The target is an IrrE N-terminal-like domain-containing protein from Nocardioides, possibly a single domain of the full protein. Its site combines helices, loops and a short strand, with aromatic side chains lying among charged ones.

Target sequence: MVSRWNPWRAVARRPDVTVVFDDPGEGNVGILDLRTRTITLCPTLLQDERRSTLTHELVHLERGSPCAPGDWEEREVARIAAGRIIPLPALVEAVKWSDHLEEQALELWVDEDTVRVRLRHLTDRERAELSQARAARDGLETSDGPTLAP

The starting design is a 94-residue minibinder: MLKELLLKIIKKEFEDPEVRKKVMKILEEAIKLLEEGNYKKLKELLKKNPKYRDKVEKVIREALKQNISPKDKKILSRLIVGIDYEEAYELEDE

Predicted structure:
């Protein structure tokens, strides 16, 4: 039994943090005000997007980095957030289910960009484990017939 | 007023009069239960109406896009949080 990390549970454990649904402005879907420790989520977000965006802002809070830093900080925050909300075992199961990003995102209950970021930042060990999972899946699909080669 | 805004949104989003009536009834009861602190009945209300959960959420999201009072924004925001994570009501500050 594996309890997956949940951004809403993380926020609930921080009584000093406030979440409000409002327009974050400037085309953003979420923003953090470090001074007030207030996370603003855009009302347009669906549940998987709310989970993904909240995680992103929580990583900003953890790092003490303001929203809308340079591109490199946003990339680092996105990398950390994706790794946090998508642990390797969950990613392995999603990849065994489908190679299509949309279906993986549905299975993982996050937005597609979060899955994309997670896959972009695999360690060598993680990449090997995903490769092995895909091979095992493909072996089962082709156990009665020829294996398709790359 | 929040009730009038919700009704306006419901009429815009749904054509079926039975859907309109049901969504409005669920929202009115949900807001009442939230304000009373009756989180047990609020959770039961949402469980009892699973086919309307997405419709109710959409109306709430559309209302939150509007320029509404801070009080109404807080109420609707708490409803969204509860939809995403029902245990949040048990952990709120007293």

The binder's fourth helix lies against target Phe21, Pro43, Thr44 and Arg50, while its fifth runs from target Asp22 past Trp8 to Arg9 and Ala12. All structures and binding outcomes here come from a computational model, and none is a laboratory measurement. Each candidate carries mutations in the binder and is compared with the incumbent, the best design so far.

What happens on changing Ala88 to Ser in the fifth helix?

Prediction: The modelled interface improves, and this candidate becomes the incumbent. Ala88 has no lasting contact, whereas serine brushes target Asn6, Arg51 and Trp109. The binder shifts, gaining hydrogen bonds from its Glu87 to target Gln47 and its Tyr89 to target Arg9, while its Asp84 loses one to Trp8. A small hydroxyl plausibly suits these polar neighbours, though the benefit may come through the repositioning.

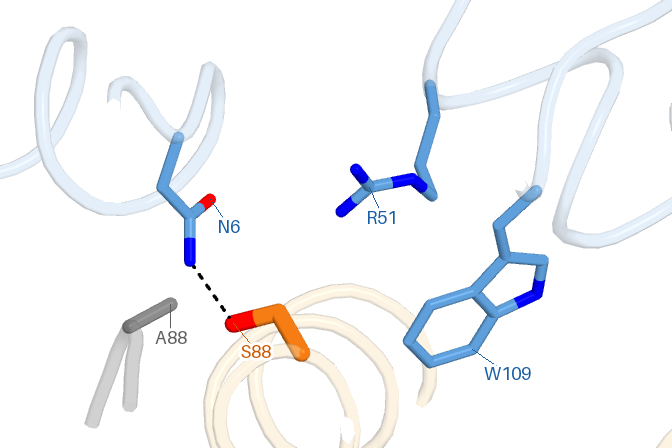
Ala88 to Ser beside target Asn6, Arg51 and Trp109, with the old side chain gray, the new one orange and target residues blue. Only one of the repeated predictions is pictured each time, with dashes for its possible hydrogen bonds; only those that persist from model to model count as bonds in the text.

How does Leu64 to Met, in the fourth helix, fare with Glu87 to Phe in the fifth?

Prediction: Predicted affinity falls sharply, and the model cannot place the binder reliably. In the incumbent, Leu64 rests on target Phe21 and Pro43, and Glu87 hydrogen-bonds to Gln47. Methionine may fit that hydrophobic patch less well, and phenylalanine cannot make the hydrogen bond, but either could be responsible.

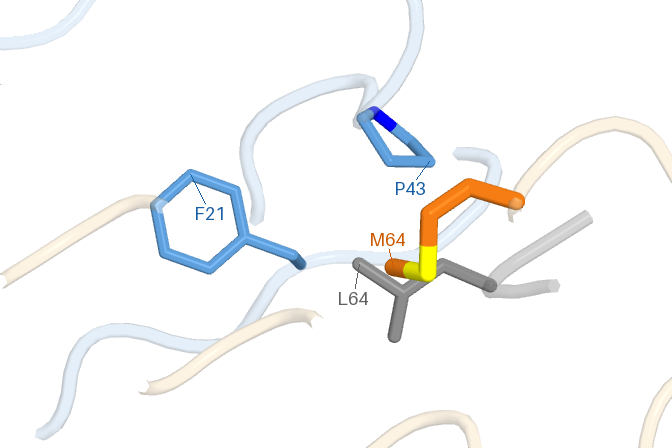
Leu64 to Met, with target Phe21 and Pro43.

What about Glu87 to Arg with Glu92 to Tyr, near the binder's C-terminus?

Prediction: This is expected to be a much weaker binder. Arg87 keeps the hydrogen bond to target Gln47 and leans on Trp109, while Tyr92 reaches target Arg4 and Arg51. However, the salt bridge from Glu92 to target Arg9 disappears, as do binder Tyr89's contacts with Arg9. Removing two negative charges and adding a positive one probably suits this arginine-rich surface poorly.

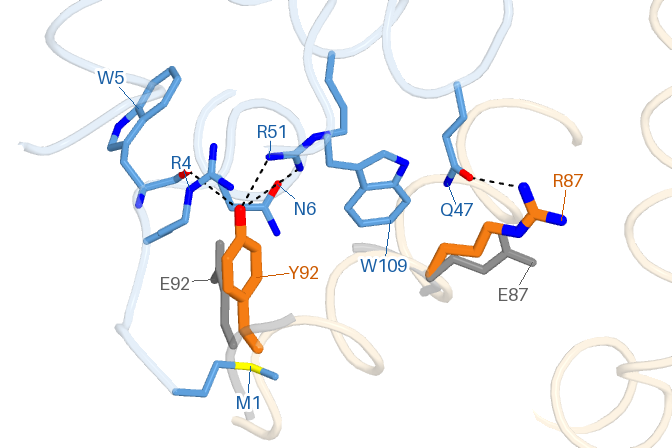
Glu87 to Arg and Glu92 to Tyr, with target Arg4, Gln47, Arg51 and Trp109.

What follows from Val81 to Glu and Asp84 to Glu, midway along the fifth helix?

Prediction: The modelled interface deteriorates severely, leaving no dependable pose. Val81 ordinarily sits against target Trp8 and Val19, a hydrophobic spot where a charge is likely to be costly. Asp84 touches Trp8, hydrogen-bonds to Gln47 and forms a salt bridge with Arg50, so an extra methylene could upset its geometry despite preserving its charge.

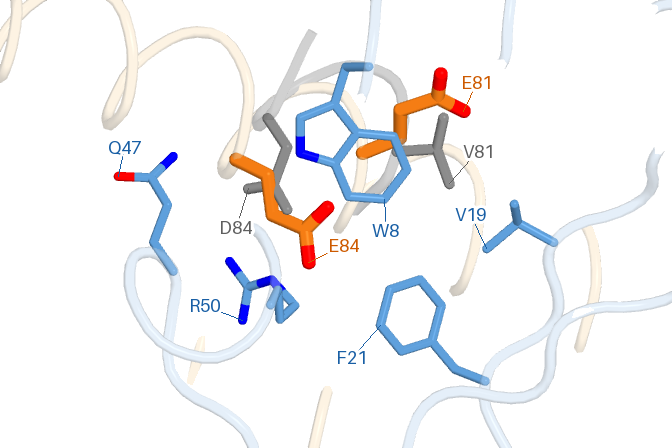
Val81 to Glu and Asp84 to Glu, with target Trp8, Val19, Gln47 and Arg50.

Suppose the fifth helix takes Lys73 to Met and Glu87 to Gln?

Prediction: Predicted affinity drops steeply, and the binder's placement becomes uncertain. The incumbent's Lys73 lies against target Val20 and forms a salt bridge with Asp22, which methionine cannot do. Glutamine could in principle keep Glu87's hydrogen bond to Gln47, making the lost positive charge the likelier cause.

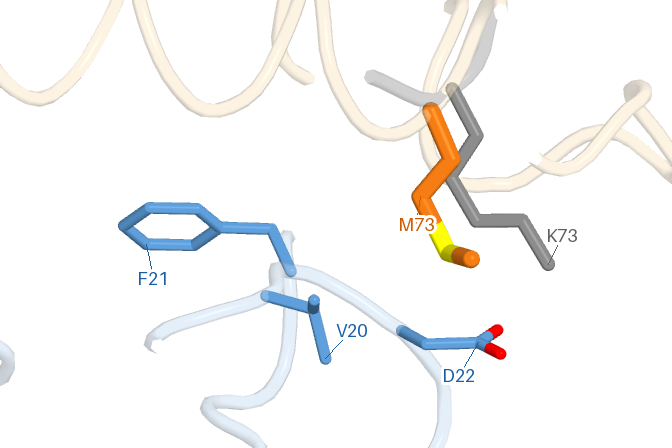
Lys73 to Met, with target Val20, Phe21 and Asp22.

What comes of Ser88 to Ala, restoring the original residue, with Leu91 to Ile a turn later?

Prediction: The candidate is expected to be a weaker binder. Ala88 gives up serine's light contacts, and residue 91 moves from target Trp109 to Ala12. The pose shifts: binder Asp84 regains its hydrogen bond to Trp8, while Glu87 and Tyr89 lose theirs to Gln47 and Arg9. This resembles the starting arrangement, suggesting that Ser88 helps set the binder's position.

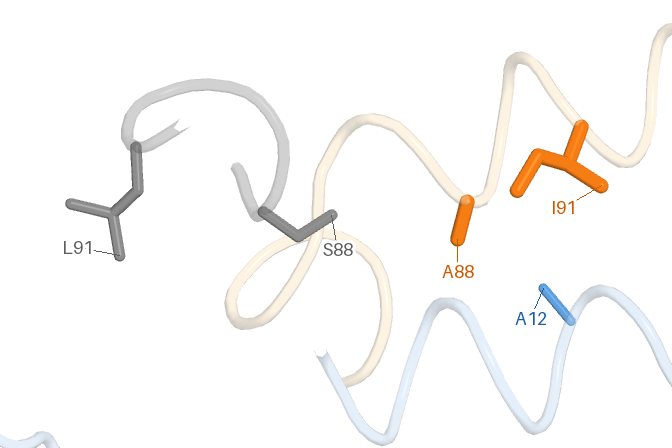
Ser88 to Ala and Leu91 to Ile, with target Ala12.

How does the design respond to Lys73 to Arg and Ile80 to Met, both in the fifth helix?

Prediction: Predicted affinity rises, and both mutations enter the incumbent. Arg73 retains the contact with target Val20 and the salt bridge to Asp22, and adds a hydrogen bond to the Phe21 backbone. Its broad guanidinium group can serve several acceptors at once. Met80 covers target Phe21 and Arg50 as isoleucine does. Elsewhere, binder Glu87 trades its bond to Gln47 for contact with Trp109. The added backbone bond is an appealing explanation, but neither mutation is tested alone.

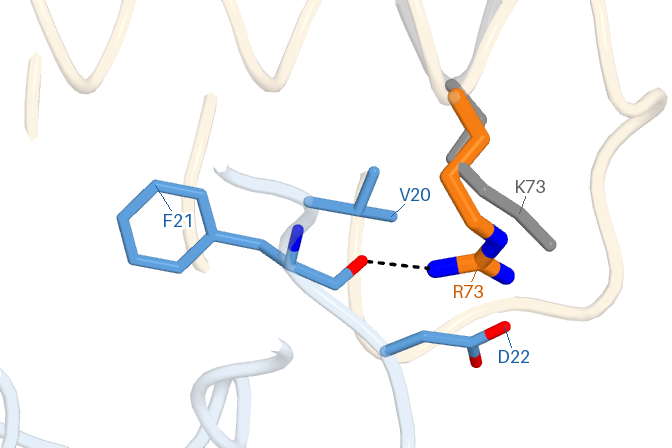
Lys73 to Arg, with target Val20, Phe21 and Asp22.

Where does Arg73 to Ala lead when paired with Leu91 to Asp?

Prediction: The modelled interface deteriorates greatly. Alanine is too short to maintain contact with target Val20, Phe21 or Asp22, and aspartate loses leucine's hold on Trp109. The helix thus lets go near both ends, and new contacts between them, including a hydrogen bond from binder Ser88 to target Asn6, apparently cannot compensate.

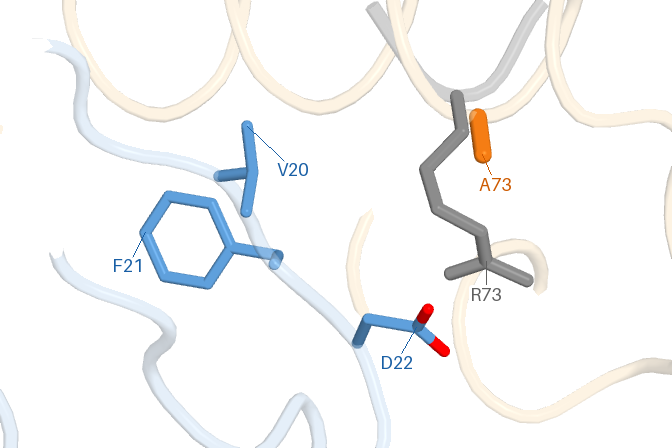
Arg73 to Ala, with target Val20, Phe21 and Asp22.

What does Ser77 to Phe do on its own in the fifth helix?

Prediction: A far weaker binder is expected, with no trustworthy pose. Ser77 nestles against target Val20 and hydrogen-bonds to the backbone of Phe21. Phenylalanine removes the hydroxyl and probably demands more room than this close approach to the strand allows.

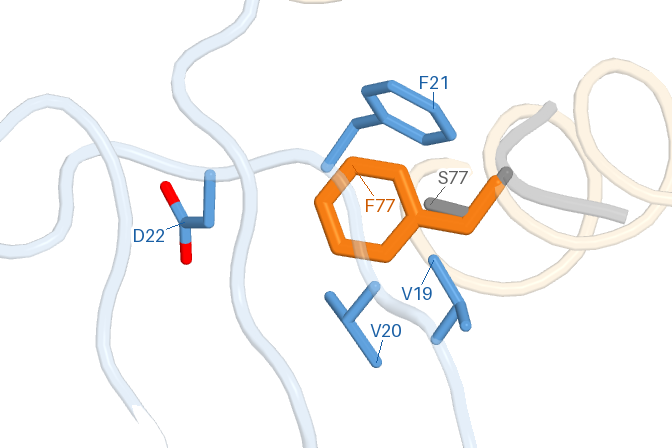
Ser77 to Phe, with target Val19, Val20, Phe21 and Asp22.

And Arg73 to Lys, the original residue there, combined with Glu92 to Arg?

Prediction: Predicted affinity falls a long way. Lys73 keeps the salt bridge with target Asp22 but loses Val20 and the Phe21 backbone. Arg92 makes no stable contact, forfeiting glutamate's hydrogen bond to target Asn6 and salt bridge to Arg9. The pose shifts, and binder Ser88 loses a hydrogen bond to Arg51. Since earlier incumbents tolerate Lys73, the charge reversal beside Arg9 is the stronger suspect.

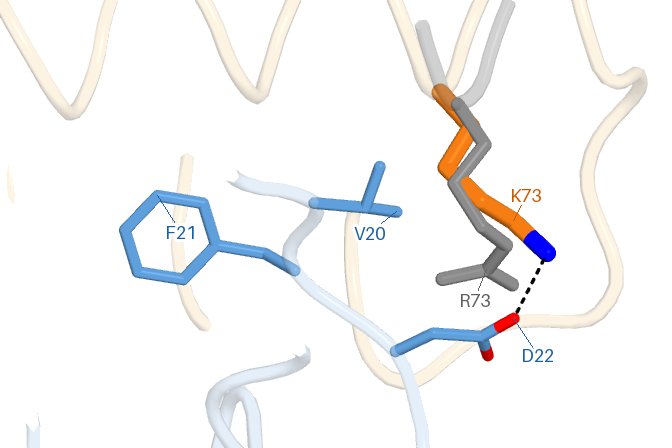
Arg73 to Lys, with target Val20, Phe21 and Asp22.

What is the effect of Met80 to Phe with Leu91 to Asn, both on the fifth helix?

Prediction: The modelled interface deteriorates markedly. Phe80 still meets target Phe21 and Arg50, and Asn91 still meets Trp109, so these contacts do not explain the result. The binder does shift, with its Arg61 leaving target Leu46 and its Lys65 leaving Pro43. The rigid ring may displace the neighbouring fourth helix, or asparagine may be a poor partner for tryptophan.

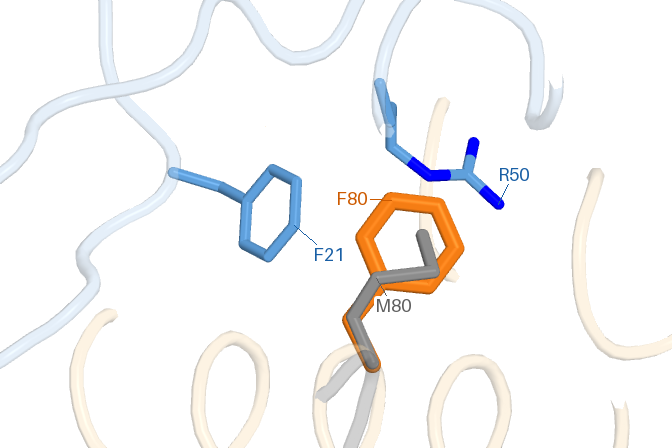
Met80 to Phe, with target Phe21 and Arg50.

How do Glu87 to Ala and Leu91 to Arg, one turn apart, work out?

Prediction: This is expected to be a stronger binder, and it takes over as the incumbent. Ala87 only grazes target Gln47 and Trp109, showing that glutamate is dispensable in this combination. Arg91 preserves leucine's contact with Trp109 and adds hydrogen bonds to the backbone of target Leu106 and Glu107. Arginine seems well suited here, since its long chain can lie on the ring while its tip reaches backbone carbonyls. Alanine may also help by making room.

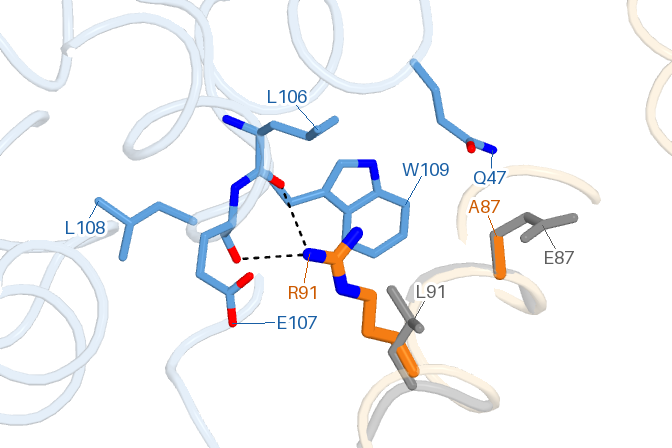
Glu87 to Ala and Leu91 to Arg, with target Gln47, Leu106, Glu107 and Trp109.

What if the mutations are Arg73 to Glu and Arg91 to Gln?

Prediction: Predicted affinity plunges, and the model finds no convincing pose. Glu73 would put a negative charge beside target Asp22 and cannot donate arginine's hydrogen bond to the Phe21 backbone. The shorter Gln91 may struggle to cover Trp109 while reaching the backbone of Leu106 and Glu107. Both changes could contribute.

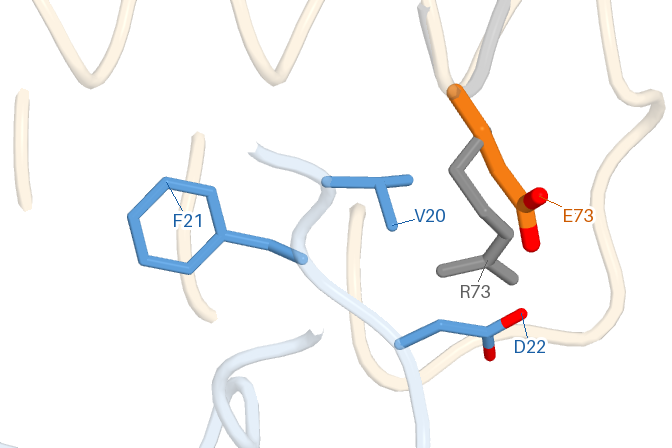
Arg73 to Glu, with target Val20, Phe21 and Asp22.

What results from Lys65 to Gln in the fourth helix and Tyr89 to Ile in the fifth?

Prediction: The modelled interface improves, and the incumbent adopts both mutations. Gln65 sits against target Pro43 and Thr44 just as lysine does. Tyr89 only skims target Arg9, whereas Ile89 settles against it, and binder Glu92 now presses on Arg9 too. A snugger fit around that arginine may explain the gain, though shedding lysine's charge could also matter.

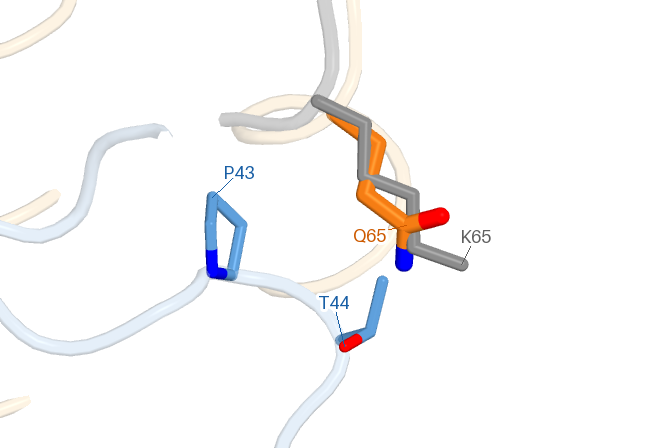
Lys65 to Gln, with target Pro43 and Thr44.

What about Glu35 to Lys in the second helix and Leu46 to Met in the third?

Prediction: Predicted affinity is essentially unchanged, so the incumbent stays. Neither binder position has a sustained contact with the target before or after, which probably explains why even a charge reversal matters so little.

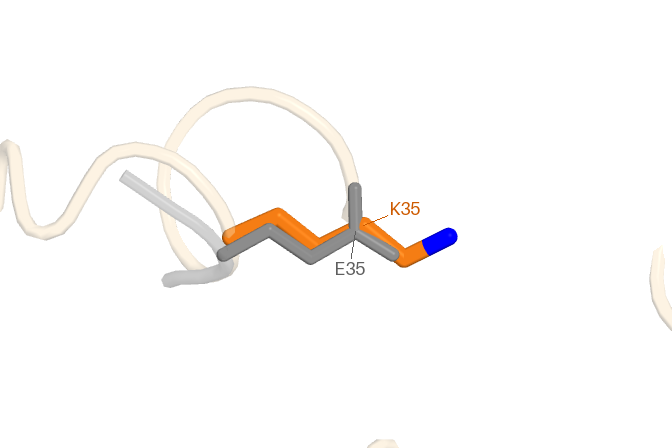
Glu35 to Lys, with no target residue near enough to draw.

The best design overall carries Lys65 to Gln, Lys73 to Arg, Ile80 to Met, Glu87 to Ala, Ala88 to Ser, Tyr89 to Ile and Leu91 to Arg. It is expected to be a far stronger binder than the starting design, and its interface is modelled with confidence.

Final sequence: MLKELLLKIIKKEFEDPEVRKKVMKILEEAIKLLEEGNYKKLKELLKKNPKYRDKVEKVIREALQQNISPKDRKILSRLMVGIDYEASIEREDE

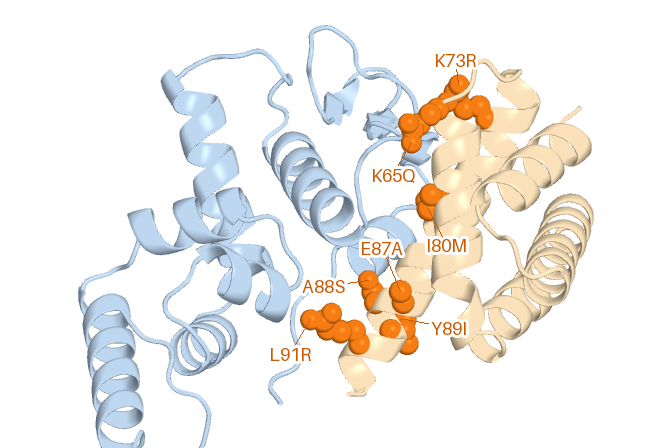
The final complex, with the target pale blue, the binder pale orange and side chains that differ from the start as orange spheres.

For this target, the predictions favor a long helix held near both ends by arginine: binder Arg73 at target Asp22 and the Phe21 backbone, and binder Arg91 at Trp109 and the Glu107 backbone. Between them, they favor small hydroxyls, with Ser77 against the target's strand and Ser88 near its Arg51, and alanine suffices at 87. Moderate-sized hydrophobic side chains suit binder positions 64 and 80 on target Phe21, 81 on Trp8 and Val19, and 89 on Arg9, alongside binder Tyr85 on Trp8. Acidic binder residues answer the target's arginines, with Glu57 and Asp84 at Arg50 and Glu92 at Arg9.

The clearest thing to avoid is a bulky ring at binder position 77. The predictions also disfavor losing the positive charge at 73 or the negative charge at 92, glutamates at 81 and 84, phenylalanine at 80, and short polar residues at 91, although each of these warnings rests on paired mutations.